Design review of a minibinder against a bacterial radical SAM core domain-containing protein

The starting design is an 86-residue helical minibinder that lies against a largely helical face of a bacterial radical SAM core domain-containing protein. All structures, and the effect of every edit, are inferred by computation rather than measured.

Target sequence: MSISDKIKNLLTKAETGGNLTREDIVALLKLPGDYSPALFAAADRVRKEQMGDEIFLRGIIEFSNYCERNCLYCGLRKSNDKLSRYRMTDDEIINTAQEIKNSRISTVVLQSGEDFFYSTGKICRLIEQIKNETDLIITLSIGERSASDFQSFQQAGANRYLLKHETASAELYKYIRPGCQLDKRMQCLHSLKHLGFETGTGNMAGLPGQTHEILADDLLVMKILDADMLGIGPFIAHPDTPFAGIENDDIEMTLRVLAIARLLTRNTNIPATTALATLHPQGRLLALQAGANVVMPDFTPEIYKIRYDIYPGRTDVGSAAEIISQLEKDFQSIGRTLLYSPGNRPGK

Starting design: MKTAKELKKEFKELVKNSDFTKDTLSFFAPPYIQNYLTVAERNGEKEAKLVEKLLKKYKLDLDKLFSEFEKNEDKFIKVLKEILNS

Modelled complex:
């Protein structure tokens, strides 16, 4: 059987929902460059079949850039003394949530560093107030918490939780996130699933020391966990971190991981992340044509947004209304439309 | 919607045909077992009672699954193997 026939058979197996082995996933990651369009097209067809042509919006509020972690790549790391730290007031958070609702978006994502100032009670009161005043669907992205904390957040009205596993290599995980353990991260994800959250995980592509086998295991985590949302982004090192100067120009590998994630998980919600736009002016549109179906405009007030400095070169500037207006034009150019409904994962 | 039998068949084939080390199987066992139980319970399949019996046999508590994984790694592998051979 020719190499071309083997590749065509592999792509057909992936597109039709065949049970991909770890070696199949590695082979998809390692496709010759001239087969990338075929991989992206297969993922795009599965996205259209499973999720439709509509793009769901999630409004992000980055309410605190304090973090107790010392991740080697993240600008928010505790040891970065150059960062101007902030916490939005509760009133500012509520006002921003109302702006999200007024933009017809049904979901707010409350995102922060791992900031222990926010006790369980503080987060629960915030959830309750947002629910009472806006009735938005609430996604939390606030790092690791105890299982009892997760239960409290759910009882207060939180619906979804984003907690990326980052990398499926325990050795690489421990290296890039000092003092953290992959098994504890996975335990958090299991707790979230068990409690009934719509649970998001994800990874970074292009980490130093990351192999195709590690990336295949990342993708298998997404499938085996039965994750509902998949945040897949490029590794981008902040210059005020120990990984300063490590470059990752390879948007292609991130798009391949995203495409394979669509093929493996089929009906999950996959955002076109802002980090892709940082690497390529068309990065968001490329992701939407490679299997993504969600976009997450940043509603954080401008005075704070510039300080949520996870990596350099963030490009999401301007008012939320201006950003959404431009997104509508961009989406029309590729035959897609905005959908303002909640966009829960089908069958969940 | 997948059944517990379909999940078992898929994972058994994945393990058979993939180059997984013991450490890799150990890493995937808890998420697989949790998903298998969840699907079996949702669909009213007999496999839910099998998992419940196995968890009790190895003194694994569902409420502690998320906090005690490292301590119970070998037990989760045993549960996985019994599921796949059932």
């Amino acid at each position: 059987m020719s190499i071309s026939d083997k590749i065509k058979n592999l792509l057909t197996k992936a597109e039709t929902g065949g049970n991909l082995t770890r070696e199949d996933i590695v082979a998809l990651l390692k496709l010759p460059g001239d087969y990338s369009p075929a991989l992206f097209a297969a993922a795009d067809r599965v996205r259209k079949e499973q999720m439709g042509d509509e793009i769901f919006l999630r409004g992000i509020i980055e309410f605190s850039n304090y973090c107790e972690r010392n991740c080697l790549y993240c600008g928010l790391r505790k040891s970065n003394d150059k960062l101007s730290r902030y916490r939005m007031t509760d009133d500012e958070i509520i006002n921003t949530a109302q702006e999200i609702k007024n933009s017809r978006i049904s979901t707010v994502v409350l995102q922060s560093g791992e900031d222990f100032f926010y006790s369980t009670g503080k987060i629960c009161r915030l959830i309750e107030q947002i629910k009472n005043e806006t009735d938005l669907i609430i996604t939390l992205s606030i790092g690791e918490r105890s299982a009892s904390d997760f239960q409290s957040f759910q009882q207060a009205g939180a619906n979804r939780y984003l907690l990326k596993h980052e990398t499926a290599s325990a050795e690489l995980y421990k290296y890039i996130r000092p003092g953290c353990q992959l098994d504890k991260r996975m335990q958090c994800l299991h707790s979230l699933k068990h409690l009934g959250f719509e649970t998001g995980t994800g990874n970074m592509a292009g980490l130093p020391g990351q192999t195709h086998e590690i990336l295949a295991d990342d993708l298998l985590v997404m499938k085996i966990l039965d994750a509902d949302m998949l945040g897949i982004g490029p590794f981008i090192a902040h210059p005020d971190t120990p990984f300063a100067g490590i470059e990752n120009d390879d948007i292609e590998m991130t798009l391949r991981v995203l495409a394979i994630a669509r093929l493996l998980t089929r009906n999950t919600n996959i955002p076109a992340t802002t980090a892709l736009a940082t690497l390529h002016p068309q990065g968001r549109l490329l992701a939407l044509q490679a299997g993504a179906n969600v976009v997450m405009p940043d509603f954080t007030p401008e005075i704070y947004k510039i300080r949520y400095d996870i990596y350099p070169g963030r490009t999401d500037v301007g008012s939320a209304a201006e950003i959404i207006s431009q997104l509508e034009k961009d989406f029309q150019s590729i035959g897609r439309t905005l959908l303002y409904s909640p966009g829960n994962r089908p069958g969940k | 919607m997948k059944t517990a039998k379909e999940l078992k068949k898929e994972f058994k084939e994945l393990v058979k045909n993939s180059d997984f080390t013991k450490d890799t199987l150990s890493f995937f066992a808890p998420p697989y077992i949790q998903n298998y139980l969840t699907v079996a319970e949702r669909n009213g399949e007999k496999e839910a009672k099998l998992v419940e019996k196995l968890l009790k046999k190895y003194k694994l508590d569902l409420d502690k699954l998320f906090s005690e994984f490292e301590k119970n790694e070998d037990k989760f592998i045993k549960v996985l193997k019994e599921i796949l051979n059932s």

Binder helix 2 supplies the core: Phe27 rests against target Ala168, Leu182, Met186 and Val221, and Phe28 against target Asp217, Leu220, Val221 and Ile224. Further along, binder Pro31 and Gln34 meet target His190. Helix 1 and the following loop cover target Asn19, Thr21, Arg22 and Glu23, while helix 4 sets Phe66 against target Gln187 and His190.

The mutant combining p.Ser18Asn, p.Pro30Phe and p.Gln34Phe scores far below the start, which remains the running best. Originally, loop residue Ser18 hydrogen-bonds to the backbone of target Arg22, Gln34 hydrogen-bonds to target His190, and Pro30 in helix 2 has no consistent partner. The mutant cannot be placed reliably, and the three effects cannot be separated.

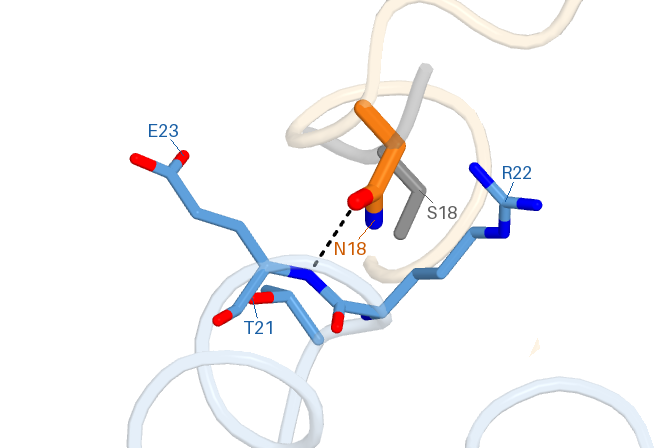
The p.Ser18Asn edit, with the old side chain gray, the new one orange, and target Thr21, Arg22 and Glu23 blue. Only one of the repeated predictions is pictured each time, with dashes for its possible hydrogen bonds; the text follows the consensus of the predictions, so the two can differ.

Together, p.Lys2Thr and p.Glu68Phe are predicted to be very harmful and are dropped. Neither Lys2, near the binder's N-terminus, nor Glu68 in helix 4 touches the target steadily. The mutant has no dependable binding position, a result the contacts do not explain.

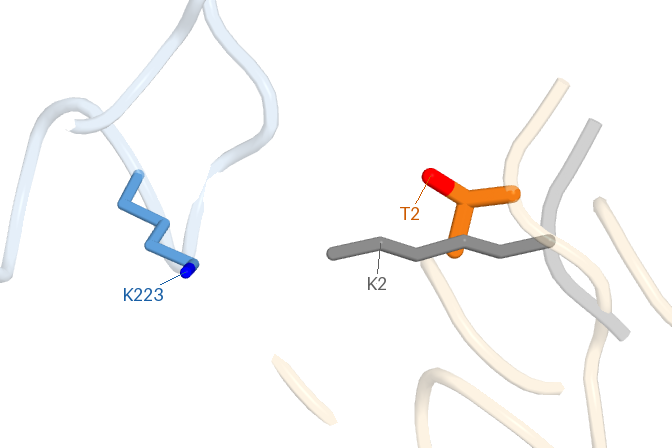
The p.Lys2Thr edit beside target Lys223.

Alone, p.Pro31Asp is predicted to be harmless, scoring about level with the start, and is not kept. The proline lies against target His190 and Ile224; aspartate gives up Ile224 and hydrogen-bonds to His190. Binder Glu13 and Asn35 gain hydrogen bonds while Gln34 loses its own, so gains and losses may cancel.

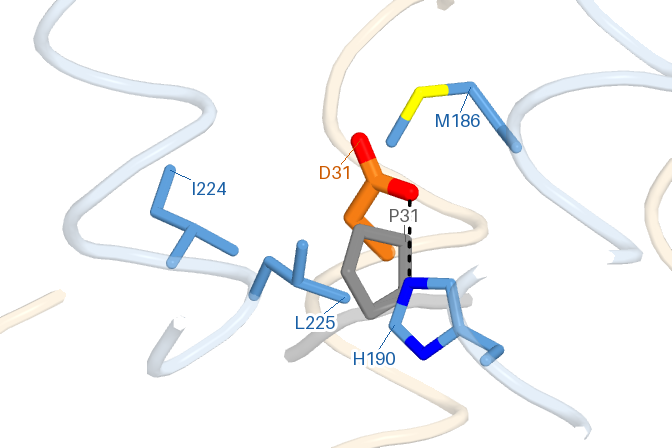
The p.Pro31Asp edit among target Met186, His190, Ile224 and Leu225.

Combining p.Asn17Arg, p.Phe28Ile and p.Pro31Asp is predicted to destabilize the complex severely, so the start stands. No reliable arrangement emerges. Since Asp31 is tolerated alone and Asn17 in helix 1 only grazes the target, suspicion falls on position 28, where a smaller, branched isoleucine may not fill the ring's place.

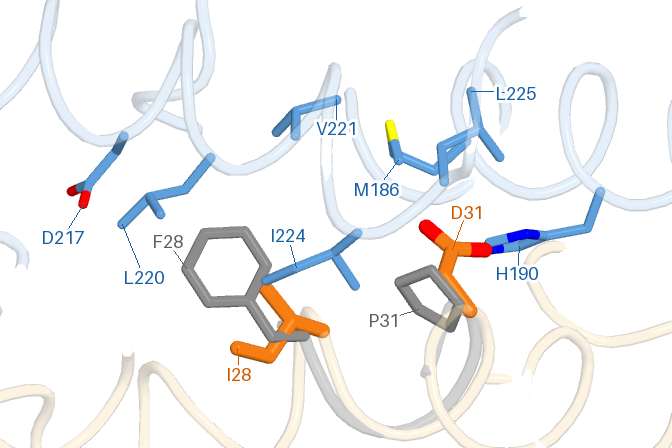
The p.Pro31Asp and p.Phe28Ile edits, laid onto the earlier design's pose, with target Met186, His190, Leu220, Val221 and Ile224.

With p.Asp19Lys and p.Phe28Ile, the mutant is expected to be a much weaker binder than the start and is set aside. Lysine removes a loop acid near target Glu23, which ought to ease repulsion, yet the binder finds no convincing position. Losing the Phe28 ring is again a plausible cause.

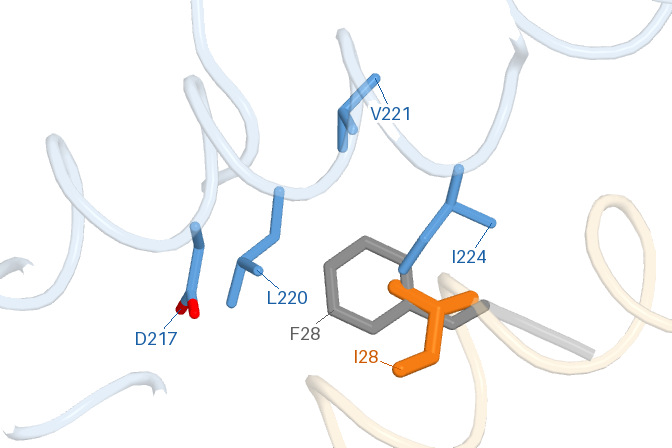
The p.Phe28Ile edit against target Asp217, Leu220, Val221 and Ile224.

The single edit p.Pro31Ile is predicted to stabilize the complex greatly and gives the new running best. Isoleucine keeps target Ile224 and exchanges His190 for Met186 and Leu225. Binder Asn35 gains a hydrogen bond to the target's Ile224 backbone, the binder's Leu65 backbone gains one to target Gln187, and binder Phe66 reaches target Asp183, although Gln34 loses its bond to the target's His190 backbone. Because aspartate brings no gain here, the benefit probably comes from hydrophobic fit more than from removing proline.

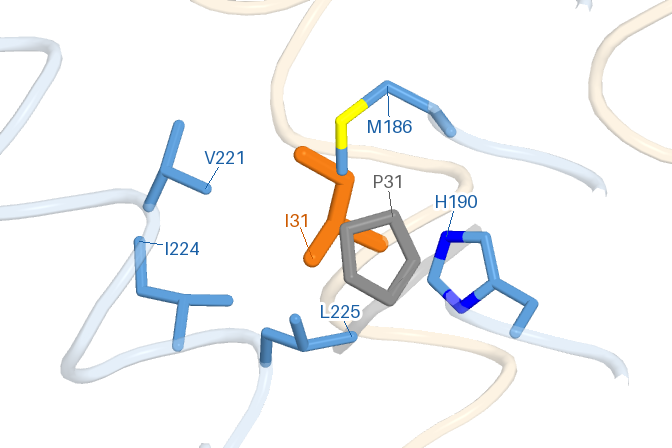
The p.Pro31Ile edit with target Met186, His190, Val221, Ile224 and Leu225.

Adding p.Ser18Asn, p.Gln34Ala and p.Asn35Arg is predicted to be very harmful, and none is retained. In helix 2, Arg35 forms a salt bridge with target Asp226 and Ala34 still touches target His190. Binder Asn18 keeps the bond to target Arg22, but the backbones of binder Glu10 and Asp19 lose theirs to target Asn19 and Glu23. Those losses may outweigh the new bridge.

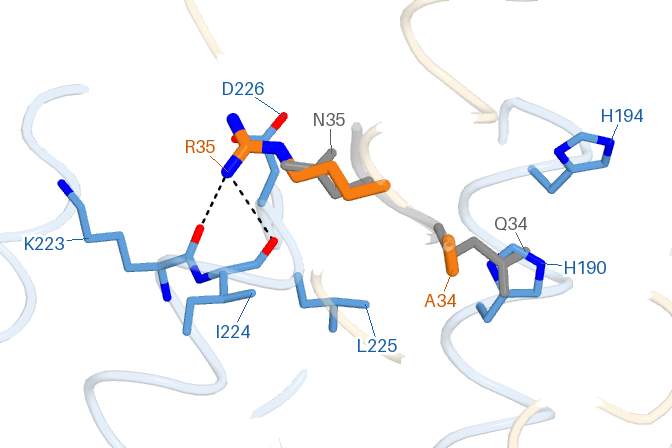
The p.Asn35Arg and p.Gln34Ala edits near target His190, Lys223, Ile224 and Asp226.

The pair p.Ser18Asn and p.Gln34Phe scores far below the running best and is dropped. Binder Phe34 maintains contact with target His190. Binder Asn18 presses on target Thr21, which binder Leu14 releases, and the backbone bond to target Glu23 disappears again. The repetition suggests that asparagine unsettles the loop, though it is never tested alone.

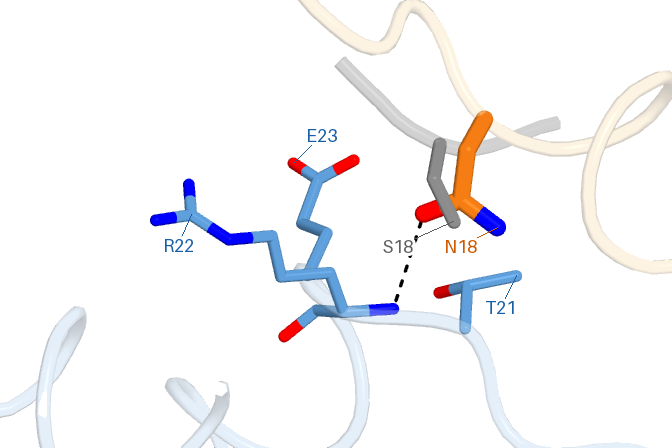
The p.Ser18Asn edit next to target Thr21, Arg22 and Glu23.

A mutant carrying p.Glu13Asp, p.Phe20Leu and p.Phe27Asp is expected to be a far weaker binder and is discarded. Its placement is uncertain. Glu13 in helix 1 is peripheral, but loop residue Phe20 covers target Arg22 and Leu220, and binder Phe27 occupies a hydrophobic patch. Burying a charge there is probably costly, and shrinking Phe20 may add to the damage.

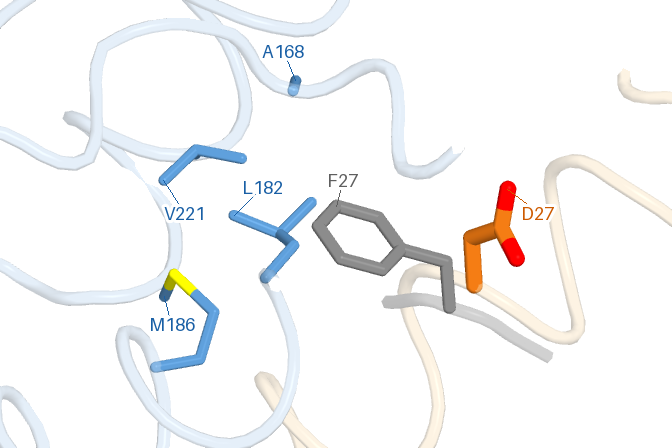
The p.Phe27Asp edit among target Ala168, Leu182, Met186 and Val221.

Making p.Asp19Lys with p.Gln34Thr is predicted to be helpful, and both join Ile31 in the running best. Binder Lys19 preserves the backbone bond to target Glu23 and rests against that residue, while Thr34 stays on target His190. Relief of charge repulsion is a likely reason, though neither edit is isolated. The result also strengthens the earlier case against p.Phe28Ile.

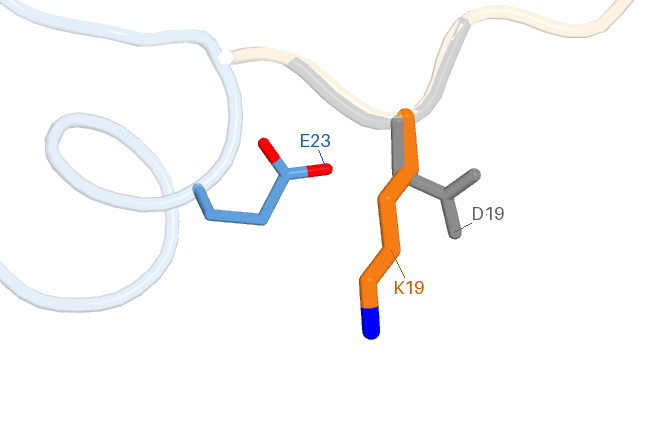
The p.Asp19Lys edit beside target Glu23.

The edits p.Thr24Tyr and p.Phe28His are predicted to destabilize the complex sharply and are not kept. No trustworthy pose results. Histidine is more polar than the phenylalanine it replaces on a mostly hydrophobic surface, and tyrosine may crowd the spot where Thr24, also in helix 2, brushes target Arg22 and Asp217.

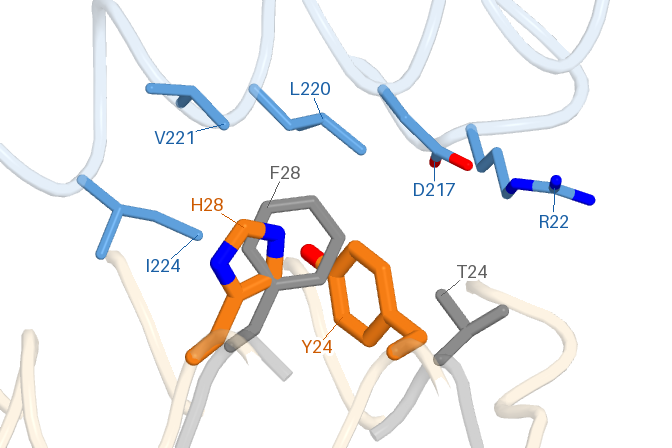
The p.Phe28His and p.Thr24Tyr edits with target Arg22, Asp217, Leu220, Val221 and Ile224.

Pairing p.Asn17Glu with p.Thr34Ser is predicted to be harmless and leaves the running best unchanged. Binder position 17 still only skims target Thr21 and Glu23. Binder Ser34 adds a hydrogen bond to target His190, with no evident net benefit.

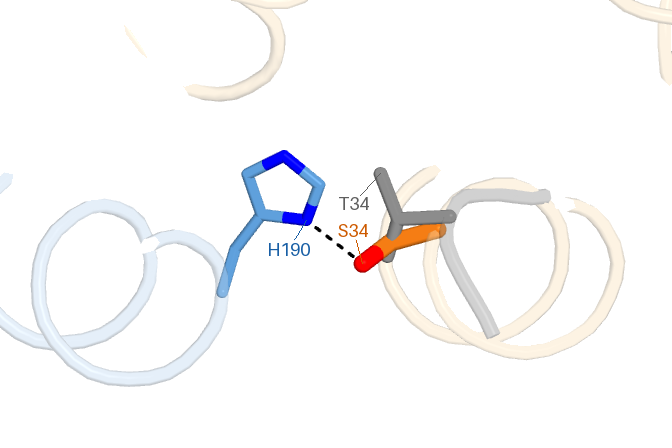
The p.Thr34Ser edit against target His190.

The mutant with p.Phe11Ile, p.Phe20Gly and p.Glu41Phe scores far below the running best and is not carried forward. Beforehand, binder Phe11 in helix 1 lies against target Ile224, and Glu41 in helix 2 just reaches target His194. The mutant has no settled position on the target. Glycine strips away the ring covering target Arg22 and Leu220, which is a likely cause, though the other edits may contribute.

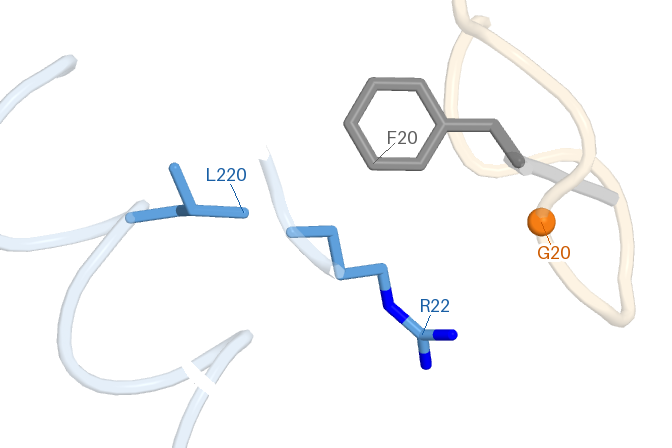
The p.Phe20Gly edit beside target Arg22 and Leu220.

The p.Lys64Arg mutant scores about level with the running best and is not adopted. Either positive side chain in this loop scarcely reaches target Gln187, and a new contact between binder Leu62 and target His190 makes little apparent difference.

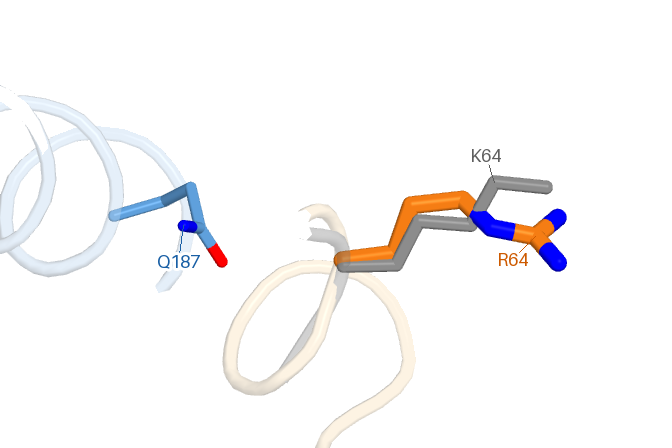
The p.Lys64Arg edit near target Gln187.

With p.Phe11Met, p.Tyr32Phe and p.Phe69Arg, the mutant scores above the running best and replaces it. Met11 in helix 1 keeps the contact with target Ile224, which position 32 in helix 2 still only grazes. In helix 4, Arg69 turns a glancing contact with target Asp183 into a salt bridge. Binder Phe27 regains target Met186, but binder Leu65 loses its backbone bond and binder Glu70 sits near the like-charged target Asp183. The bridge is an appealing explanation, though the three edits share the credit.

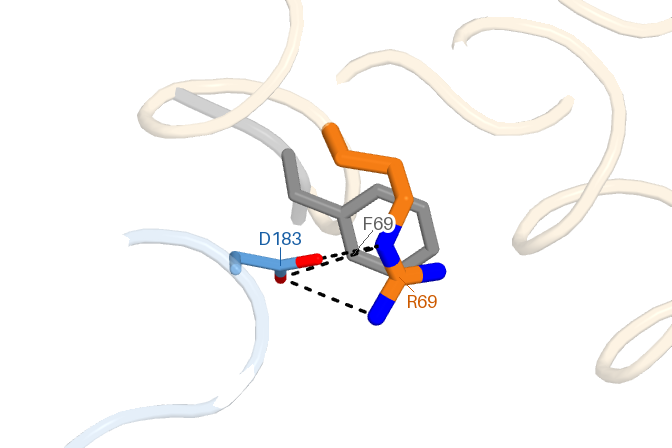
The p.Phe69Arg edit beside target Asp183.

Introducing p.Ser18Arg and p.Glu70His is predicted to be very harmful, and both are dropped. His70 in helix 4 removes an acid near target Asp183, but binder Arg18 loses the hydrogen bond to target Arg22 and finds no lasting partner. Its neighbours suffer too: Lys19 loses its backbone bond to target Glu23, and Phe20 leaves target Leu220. Loop disruption seems the likelier cause.

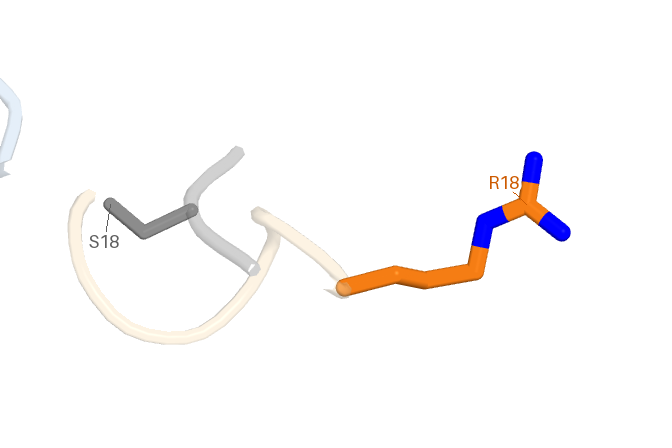
The p.Ser18Arg edit, with the old binder laid onto the new pose and no target residue near enough to draw.

By itself, p.Lys19Met is predicted to be harmless, and the running best keeps lysine. Methionine makes the same backbone bond and contact with target Glu23, suggesting that this position does not need a positive charge.

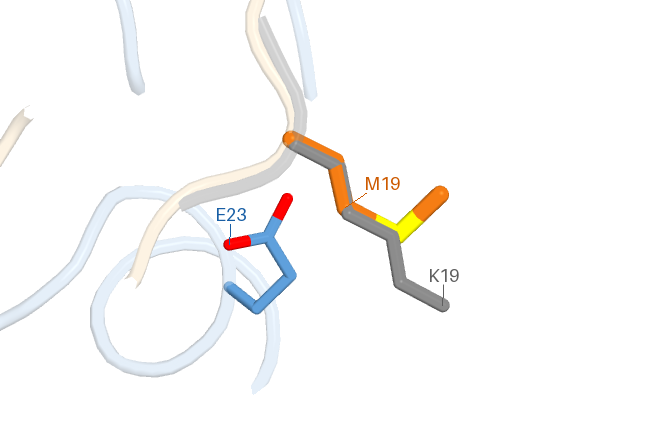
The p.Lys19Met edit beside target Glu23.

The best design overall carries p.Phe11Met, p.Asp19Lys, p.Pro31Ile, p.Tyr32Phe, p.Gln34Thr and p.Phe69Arg. Its interface is confidently modelled, and it is expected to be a much stronger binder than the start.

Final design: MKTAKELKKEMKELVKNSKFTKDTLSFFAPIFITNYLTVAERNGEKEAKLVEKLLKKYKLDLDKLFSEREKNEDKFIKVLKEILNS

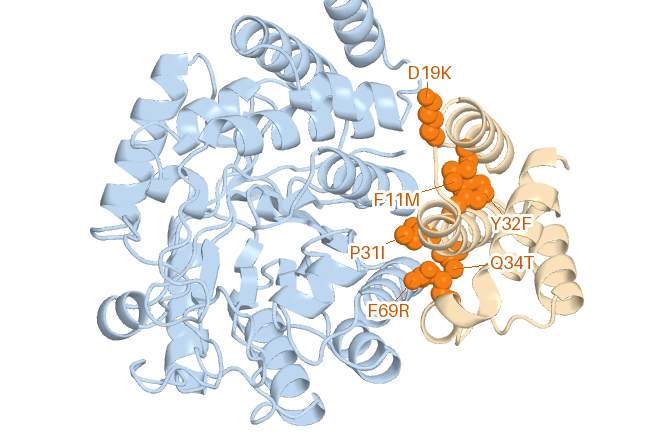
The whole final complex, with the target pale blue, the binder pale orange, and side chains that differ from the start as orange spheres.

For this target, the predictions favor a hydrophobic core of binder Phe27, Phe28 and Ile31 over target Met186, Leu220, Val221, Ile224 and Leu225, with binder Phe20 alongside. Only Ile31 has its benefit shown by a single edit. Around that core they favor a small serine at binder position 18, a non-acidic residue at 19 facing target Glu23, threonine or serine at 34 on target His190, and arginine at 69 facing target Asp183. They argue against enlarging Ser18 or replacing the phenylalanines at 20, 27 and 28 with smaller or more polar residues, although that evidence comes from combined edits. Extra polar contacts appear to offer little when they come with a loss of hydrophobic packing or of the loop's backbone hydrogen bonds.